# Two helices against one loop: reading a minibinder interface on a DUF3168 protein

## How the starting design sits

The target is a DUF3168 domain-containing protein, and the binder is an 84-residue minibinder that meets it with two helices. Everything below is computed, not measured: the poses are modelled, and each verdict on binding is a prediction drawn from a model's own scoring of the interface.

Target: MNKEIFIAVCDRLKTEVPGLRWIDAEEGQLNTGERPAVAFPCCLIDISYPSCETHMGGRQKINAQIQLRVAFQAGGSTNAAAPKLVREHALSCMDTLDKIHEALQWWNGGNLFNPMRRLRGAPEKRADGLKVYNVIYETEFMD

Starting design: NQEEEDERDERDARRLERGYKKLKKQARKLKKAIRKAKKKKDLSPEGKKELEEMQDALERTQWNAYYYKKYAKETRARLEARRQ

Co-folded model of the target and the binder:
């Protein structure tokens, strides 16, 4: 099930968000002290199962969180006084995040799971100048 | 602003309602296929496995449909409450 959900999410993002240059499993690629070996913008995916509930004859309801780390190269600004190209880059990053949300919100992975819902999203605080947004979607399925 | 929130909620509710209708149609098709499979005599081991898979798919489809309906109702209720 974990592999099927991961592939479905990757395929969905590849189709619906063509601006993503790298879509992969989260394996610490952004945590090195060196330039990460990924193309930007990238989306790194981690799937976790924070809880399970026993239901209906011993089958389990599995609660799942799909965490996305969406990373962009530094250099954008939404400041209205910033140079035009810098501001356009920053707004392009926001557009990418909007497209990801449009692709995933209420999507059910071809019936692999119930409609996904965003649980939270926020920028990560980083010292290295990368702009990384952490977005978590939740869903559930019966195992 | 409120006008933008209302427009988003209306779009979401309609999307969820369409998803519900599609899943209901899929469930009807699965129910028909299951009935046809149950009418066969002397199902092979492969036939029995296929029947179980259709029954599991029906259960998932009905459960997914329930959630689409639930969230559609919640979205409509939120919209209604804001307009009062």
């Amino acid at each position: 099930m974990n592999k099927e959900i991961f592939i479905a999410v990757c395929d969905r993002l590849k189709t619906e968000v063509p601006g993503l240059r790298w879509i992969d499993a989260e394996e610490g690629q952004l945590n090195t002290g060196e330039r990460p070996a990924v193309a930007f913008p990238c989306c790194l995916i981690d799937i976790s199962y924070p809880s399970c509930e026993t239901h209906m004859g011993g089958r389990q309801k599995i609660n799942a969180q799909i965490q996305l780390r969406v990373a962009f190269q530094a250099g954008g600004s939404t400041n209205a006084a910033a140079p035009k190209l810098v501001r356009e880059h920053a707004l392009s990053c926001m557009d990418t995040l909007d497209k990801i949300h449009e692709a995933l919100q209420w999507w059910n992975g071809g019936n692999l799971f119930n409609p996904m819902r965003r649980l939270r999203g926020a920028p990560e605080k980083r010292a290295d100048g990368l702009k990384v947004y952490n977005v978590i979607y939740e869903t559930e399925f019966m195992d | 602003n409120q006008e933008e929130e209302d427009e988003r909620d209306e779009r979401d509710a309609r999307r969820l309602e369409r998803g519900y209708k599609k899943l209901k149609k899929q469930a009807r098709k699965l129910k028909k296929a299951i009935r046809k499979a149950k009418k066969k005599k002397d199902l092979s081991p492969e036939g029995k496995k296929e029947l179980e898979e259709m029954q599991d798919a029906l259960e998932r489809t009905q459960w997914n449909a329930y959630y689409y309906k639930k969230y559609a109702k919640e979205t409509r209720a939120r919209l209604e409450a804001r307009r009062q």

Much of the modelled contact falls on a target loop running from Q105 to P115, with W106 at its center. From the binder's helix 1, D12 and L16 rest against W106, while Q26 hydrogen-bonds to N111. R15 hydrogen-bonds to the backbone of Q105 but lies close to the target's R12, a like charge. From helix 2, Y68 and Y71 also reach the W106 area, N64 and Y67 meet N114, and W63 covers N114 and the strand residues F141 and M142. E59 forms a salt bridge with the target's R59.

Each step below changes one or more binder residues in the best design so far, called the reference.

## The W106 pocket and the N111–P115 loop

Q: Step 1 combines L16D and Y68A. L16 lies against W106; Y68 hydrogen-bonds to the W106 backbone and touches N108 and P115. What happens when one becomes acidic and the other shrinks?

A: Predicted affinity falls sharply, and the reference stays as it was. The model finds no reliable pose, so there are no new contacts to read. Both mutations remove nonpolar surface near W106, a likely cause, but this pair cannot say which matters more.

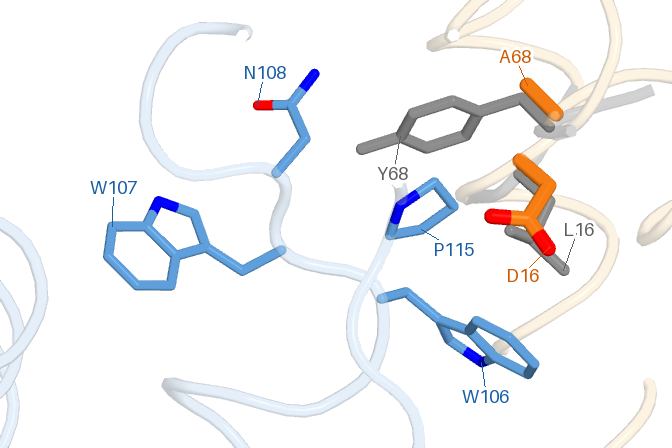
Close-up of L16D and Y68A, with the old side chains in gray, the new ones in orange, and target residues W106, W107, N108 and P115 in blue. The close-ups each come from a single predicted structure, whose polar contacts are dashed; some don't hold up in repeat predictions, and the text doesn't count them.

Q: Step 2 combines R11K, R15Y and R60Q. R11 has no steady contact, R15 sits near the target's R12 while bonding to the Q105 backbone, and R60 only grazes N111. Does trimming this positive charge help?

A: Predicted affinity rises, and all three mutations enter the reference. Y15 now lies against W106, and Q60 touches N111 and F141 while hydrogen-bonding to N114 and to the M142 backbone. K11 still has no steady partner. Relief of the clash in charge between R15 and the target's R12 probably contributes, though the three changes are not separated.

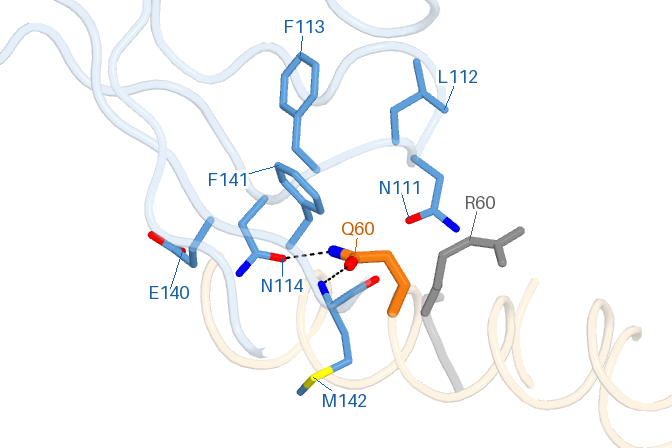
Close-up of R60Q beside target residues N111, L112, F113, N114, F141 and M142.

Q: Step 3 combines D12M and N64K. D12 touches and hydrogen-bonds to W106. N64 touches N108 and hydrogen-bonds to N111 and the F113 backbone, while its own backbone bonds to N114. Can a greasy residue and a long, charged one take over?

A: The pair is predicted to destabilize the complex badly, so neither is kept. No dependable pose emerges. Methionine's side chain cannot replace the hydrogen bond of D12, and lysine is longer and charged where N64 is compact and neutral; either could be to blame.

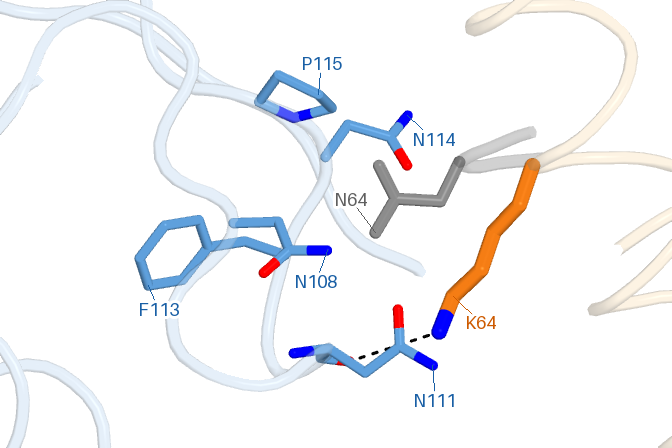
Close-up of N64K beside target residues N108, N111, F113, N114 and P115.

Q: Step 4 combines D12N and L23Q. D12 has the W106 contacts just described, and L23 brushes N108 and N111. Is a neutral look-alike at 12, with a polar residue at 23, an acceptable trade?

A: Predicted affinity decreases, and the reference is unchanged. Q23 does gain a hydrogen bond to N111, but N12 only grazes W106, N64 loses its touch on N108 and its backbone bond to N114, and Y71 leaves P115. One new hydrogen bond apparently does not make up for these losses.

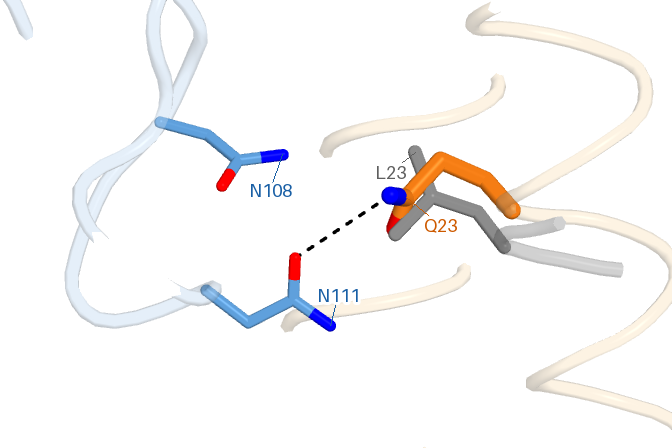
Close-up of L23Q beside target residues N108 and N111.

Q: Step 5 combines L16A, Q26I and Y68R. L16 rests on W106 and Q26 grazes N111. Y68 hydrogen-bonds to N108 and the W106 backbone and also touches P115. What if all three change character?

A: Binding is predicted to be severely impaired, and none of the three is carried forward. Again the model offers no trustworthy pose. Alanine leaves less nonpolar surface for W106, and arginine lacks tyrosine's ring, so both are plausible causes; the role of Q26I stays unknown.

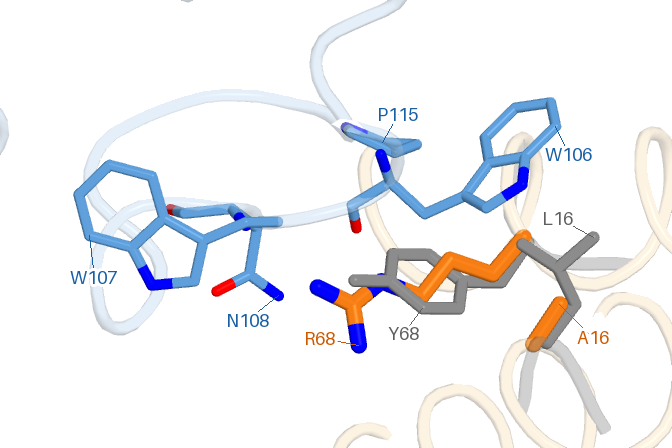
Close-up of L16A and Y68R beside target residues W106, W107, N108 and P115.

## Helix 2 at positions 71 and 63

Q: Step 6 is Y71L alone. Y71 touches W106, P115 and R117, and hydrogen-bonds to R117. Is a smaller, purely nonpolar side chain enough?

A: Predicted affinity falls, and Y71 stays. L71 keeps W106 but loses P115 and R117. K11 gains a salt bridge with the target's E102, yet this does not rescue the design. Leucine has neither tyrosine's reach nor its polar group, which probably explains the loss.

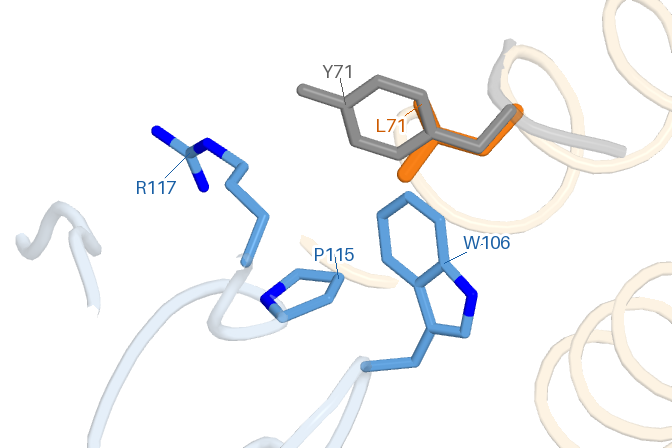
Close-up of Y71L beside target residues W106, P115 and R117.

Q: Step 7 is W63Y. W63 spreads over K61, N114, E140, F141 and M142. Does a smaller aromatic do the same job?

A: Predicted affinity holds level, and the reference keeps W63. Y63 touches the same five target residues, and E59 adds contact with the target's R59. The preserved contacts fit the flat result.

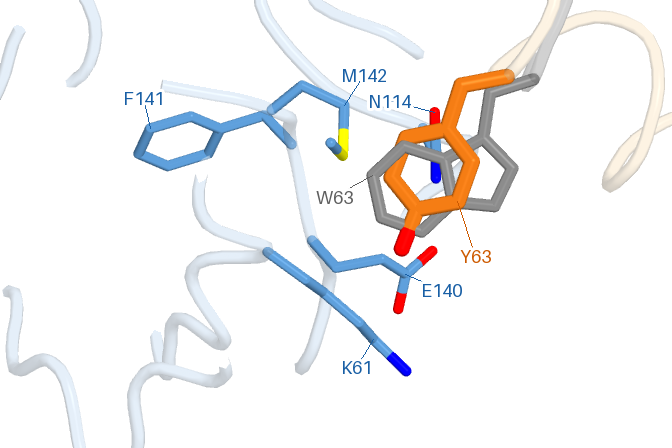
Close-up of W63Y beside target residues K61, N114, E140, F141 and M142.

## Helix 1 under W106, and position 63 again

Q: Step 8 is L16D without a partner mutation. L16 still lies against W106. How much does this one acidic swap matter?

A: A great deal: predicted affinity drops steeply, and L16 remains. There is no confident arrangement to inspect. A charged side chain is likely a poor substitute for a nonpolar one against W106, and here no second mutation shares the blame.

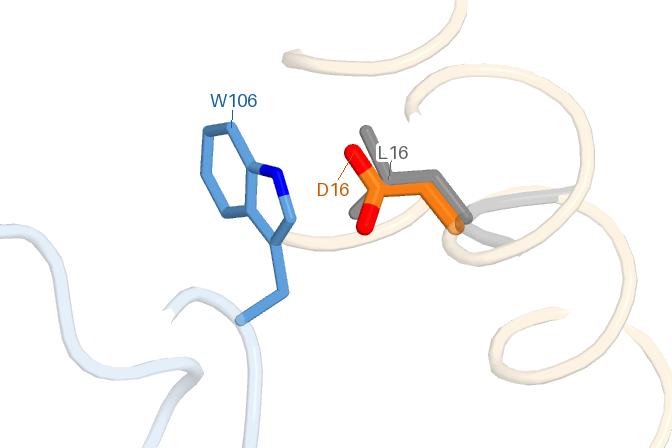
Close-up of L16D beside target residue W106.

Q: Step 9 is W63T. The tryptophan still covers K61, N114, E140, F141 and M142. What if that large surface shrinks to a threonine?

A: The mutation is predicted to stabilize the complex, and T63 joins the reference. T63 itself only skims N114. Elsewhere K11 pairs with E102 and Q60 reaches F113, while D56 lets go of the target's R59 and Q60 loses the M142 backbone. The contacts do not clearly explain the gain; the K11 salt bridge also appears with Y71L, which does worse.

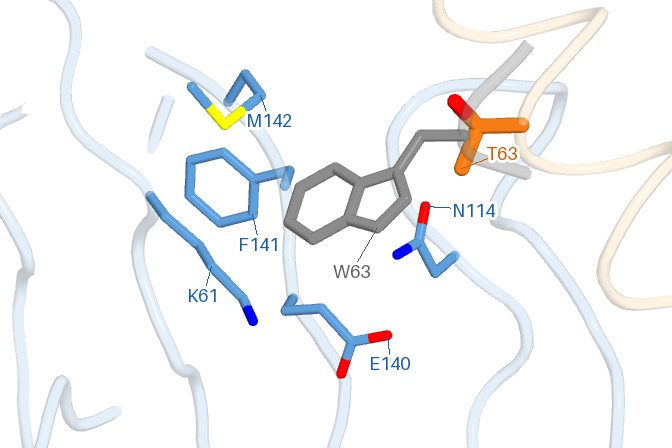
Close-up of W63T beside target residues K61, N114, E140, F141 and M142.

Q: Step 10 combines R8N and Y15E. R8 grazes H101, E102 and Q105, and Y15 lies against W106. Can an acid stand in for the tyrosine?

A: Predicted affinity falls by a wide margin, and both mutations are dropped. E15 still touches W106 in the model, and Y71 regains a hydrogen bond to R117, but N8 has no steady contact. Glutamate offers W106 no aromatic surface, a possible reason, though R8N may share the damage.

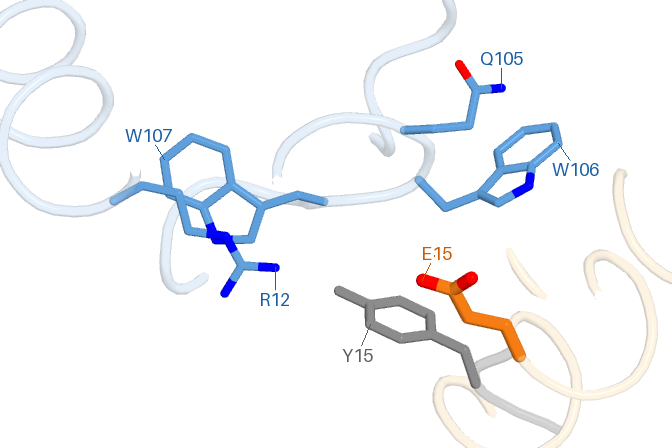
Close-up of Y15E beside target residues R12, Q105, W106 and W107.

## Polar and aromatic positions revisited

Q: Step 11 is Y71N. In the current reference Y71 touches W106, P115 and R117. Does a small polar residue suffice?

A: It is predicted to impair binding, so Y71 stays again. N71 keeps only W106, and D12 loses its hydrogen bond to that same residue. As with leucine, the smaller side chain probably gives up too much surface.

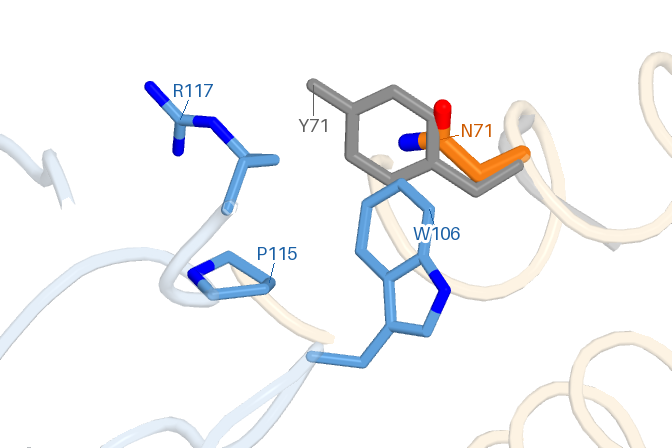
Close-up of Y71N beside target residues W106, P115 and R117.

Q: Step 12 is Q60F. Q60 touches N111 and F113 and hydrogen-bonds to N114. Would an aromatic ring serve better beside F113?

A: Predicted affinity plunges, and Q60 is retained. The model no longer commits to a pose. Phenylalanine's side chain cannot hydrogen-bond to N114 as glutamine does, which likely hurts.

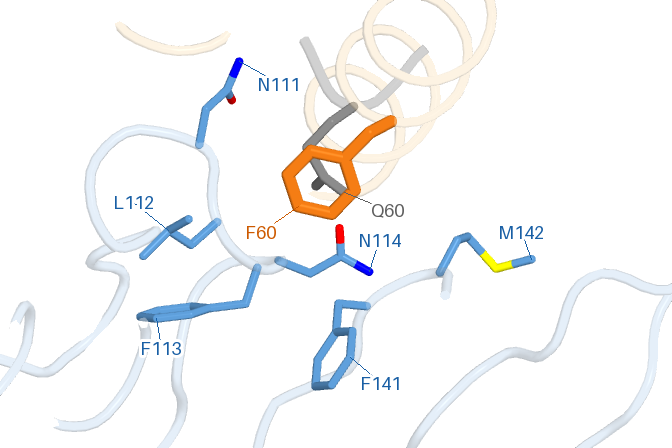
Close-up of Q60F beside target residues N111, L112, F113, N114, F141 and M142.

Q: Step 13 combines Y15I and Y71E. Y15 rests on W106; Y71 touches W106, P115 and R117. Can the interface do without both tyrosines?

A: The pair is predicted to destabilize the complex strongly, and neither is adopted. No reliable contacts remain to compare. Losing two aromatic surfaces near W106 is the simplest explanation, but their shares cannot be divided.

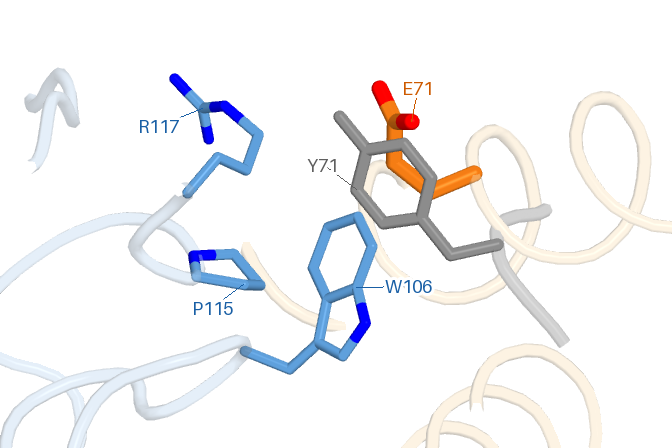
Close-up of Y71E beside target residues W106, P115 and R117.

Q: Step 14 is D12Y. D12 touches W106 and hydrogen-bonds to it. Does a further tyrosine help here?

A: No; predicted affinity decreases greatly, and D12 remains. The pose is lost. Tyrosine is much bulkier than aspartate and uncharged, so size, lost charge or both may be at fault.

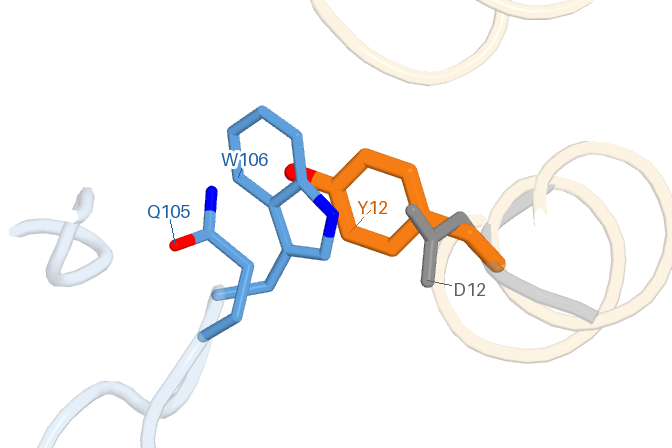
Close-up of D12Y beside target residues Q105 and W106.

## The edge of helix 1 and the N114 contact

Q: Step 15 is L23T. L23 only grazes N108 and N111. Does a smaller, more polar residue cost anything?

A: Predicted affinity increases, and T23 enters the reference. T23 has no steady target contact. Y71 regains its hydrogen bond to R117 but leaves P115, and N64 loses the F113 backbone. These shifts do not account for the improvement; at most, they suggest that L23's glancing contact is expendable.

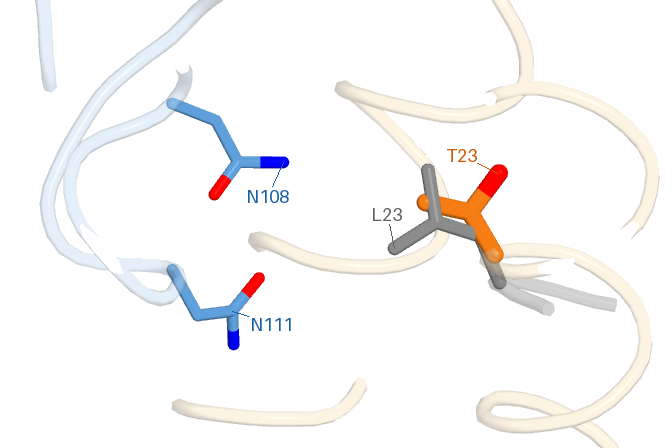
Close-up of L23T beside target residues N108 and N111.

Q: Step 16 combines L16F and Y67L. L16 lies against W106, and Y67 touches N114 and P115. What does adding a ring at one site and removing one at the other do?

A: Predicted affinity rises, and both mutations are carried forward. F16 keeps W106, while L67 keeps N114 but not P115. Q26 bonds to N111 once more, Q60 reaches L112, and T61 touches N111; D12 loses its W106 contact. Aromatic F16 plausibly suits W106, but the pair is not separated.

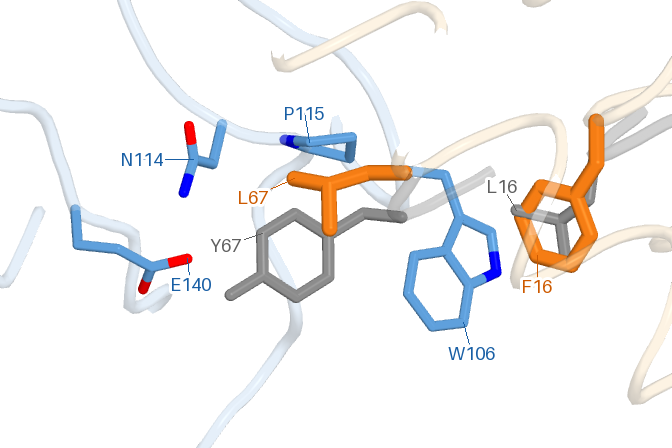
Close-up of L16F and Y67L beside target residues W106, N114, P115 and E140.

Q: Step 17 combines T63H, N64F and Y68T. T63 skims N114. N64 touches N108 and hydrogen-bonds to N111 and the F113 backbone. Y68 bonds to N108 and the W106 backbone and touches P115. Can this stretch of helix 2 be rebuilt?

A: Predicted affinity collapses, and the reference stands. There is no dependable pose. Phenylalanine's side chain cannot make N64's hydrogen bonds, and threonine lacks Y68's ring; either loss could matter, and T63H is not isolated.

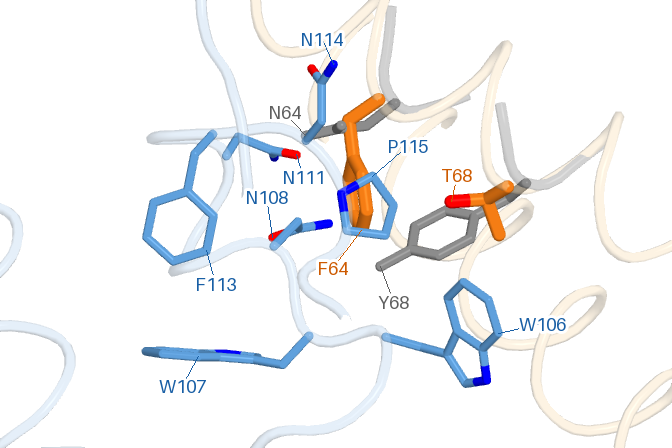
Close-up of N64F and Y68T beside target residues W106, W107, N108, N111, F113, N114 and P115.

Q: Step 18 is Y68W. The tyrosine has the same contacts as in the previous step. Will a larger aromatic do?

A: It is predicted to impair binding severely, so Y68 stays. The model gives no confident pose to examine. Since tryptophan is also aromatic, its extra bulk is a likely problem.

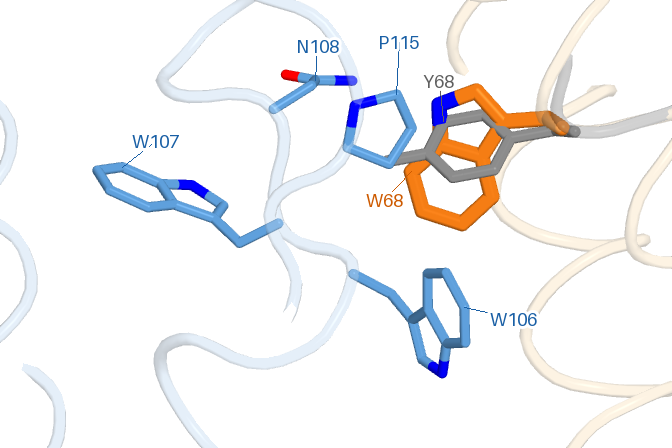
Close-up of Y68W beside target residues W106, W107, N108 and P115.

## The finished interface

The best design is the reference set by L16F and Y67L. It also carries R11K, R15Y, L23T, R60Q and W63T, and its predicted affinity is far above that of the start.

Final design: NQEEEDERDEKDARYFERGYKKTKKQARKLKKAIRKAKKKKDLSPEGKKELEEMQDALEQTQTNAYLYKKYAKETRARLEARRQ

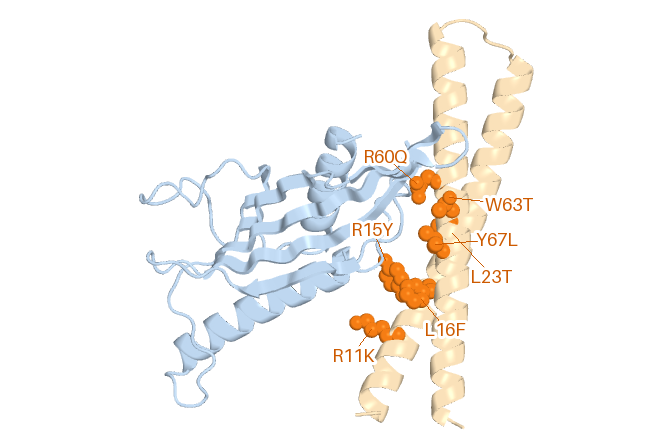
The whole final complex, with the target in pale blue, the binder in pale orange, and side chains that differ from the start as orange spheres.

## What this target wants from a binder

The predictions favor a binder that surrounds the target's W106 with aromatic and nonpolar side chains. Position 16 should be nonpolar: aspartate alone fails badly, alanine fails in company, and phenylalanine appears in a winning pair. Tyrosine looks best at 15, though every test there came with other changes. At 71, leucine and asparagine each weaken the prediction by themselves, so tyrosine's full reach seems worth keeping.

Position 68 is the strictest. Tryptophan alone fails there, as do alanine, arginine and threonine in combinations, which favors tyrosine's mix of ring, moderate size and hydrogen bonding. Position 12 favors aspartate: tyrosine fails alone, and asparagine and methionine fare poorly in pairs, even though D12 has no lasting contact in the final model.

Along the target's N108–N114 stretch, compact polar side chains are favored. Q60 meets N111, L112 and F113 and bonds to N114, and phenylalanine in its place is sharply worse. N64 bonds to N111 and the F113 backbone; lysine and phenylalanine both appear only in failing combinations.

At the edges, more contact is not always better. Threonine at 63 and at 23 improves the prediction while touching less of the target, for reasons the contacts leave open. The salt bridges from K11 to E102 and from E59 to the target's R59 are reasonable to keep, but neither has been tested alone. What the predictions advise against is charge at position 16, bulk at 12 or 68, and a greasy ring at 60.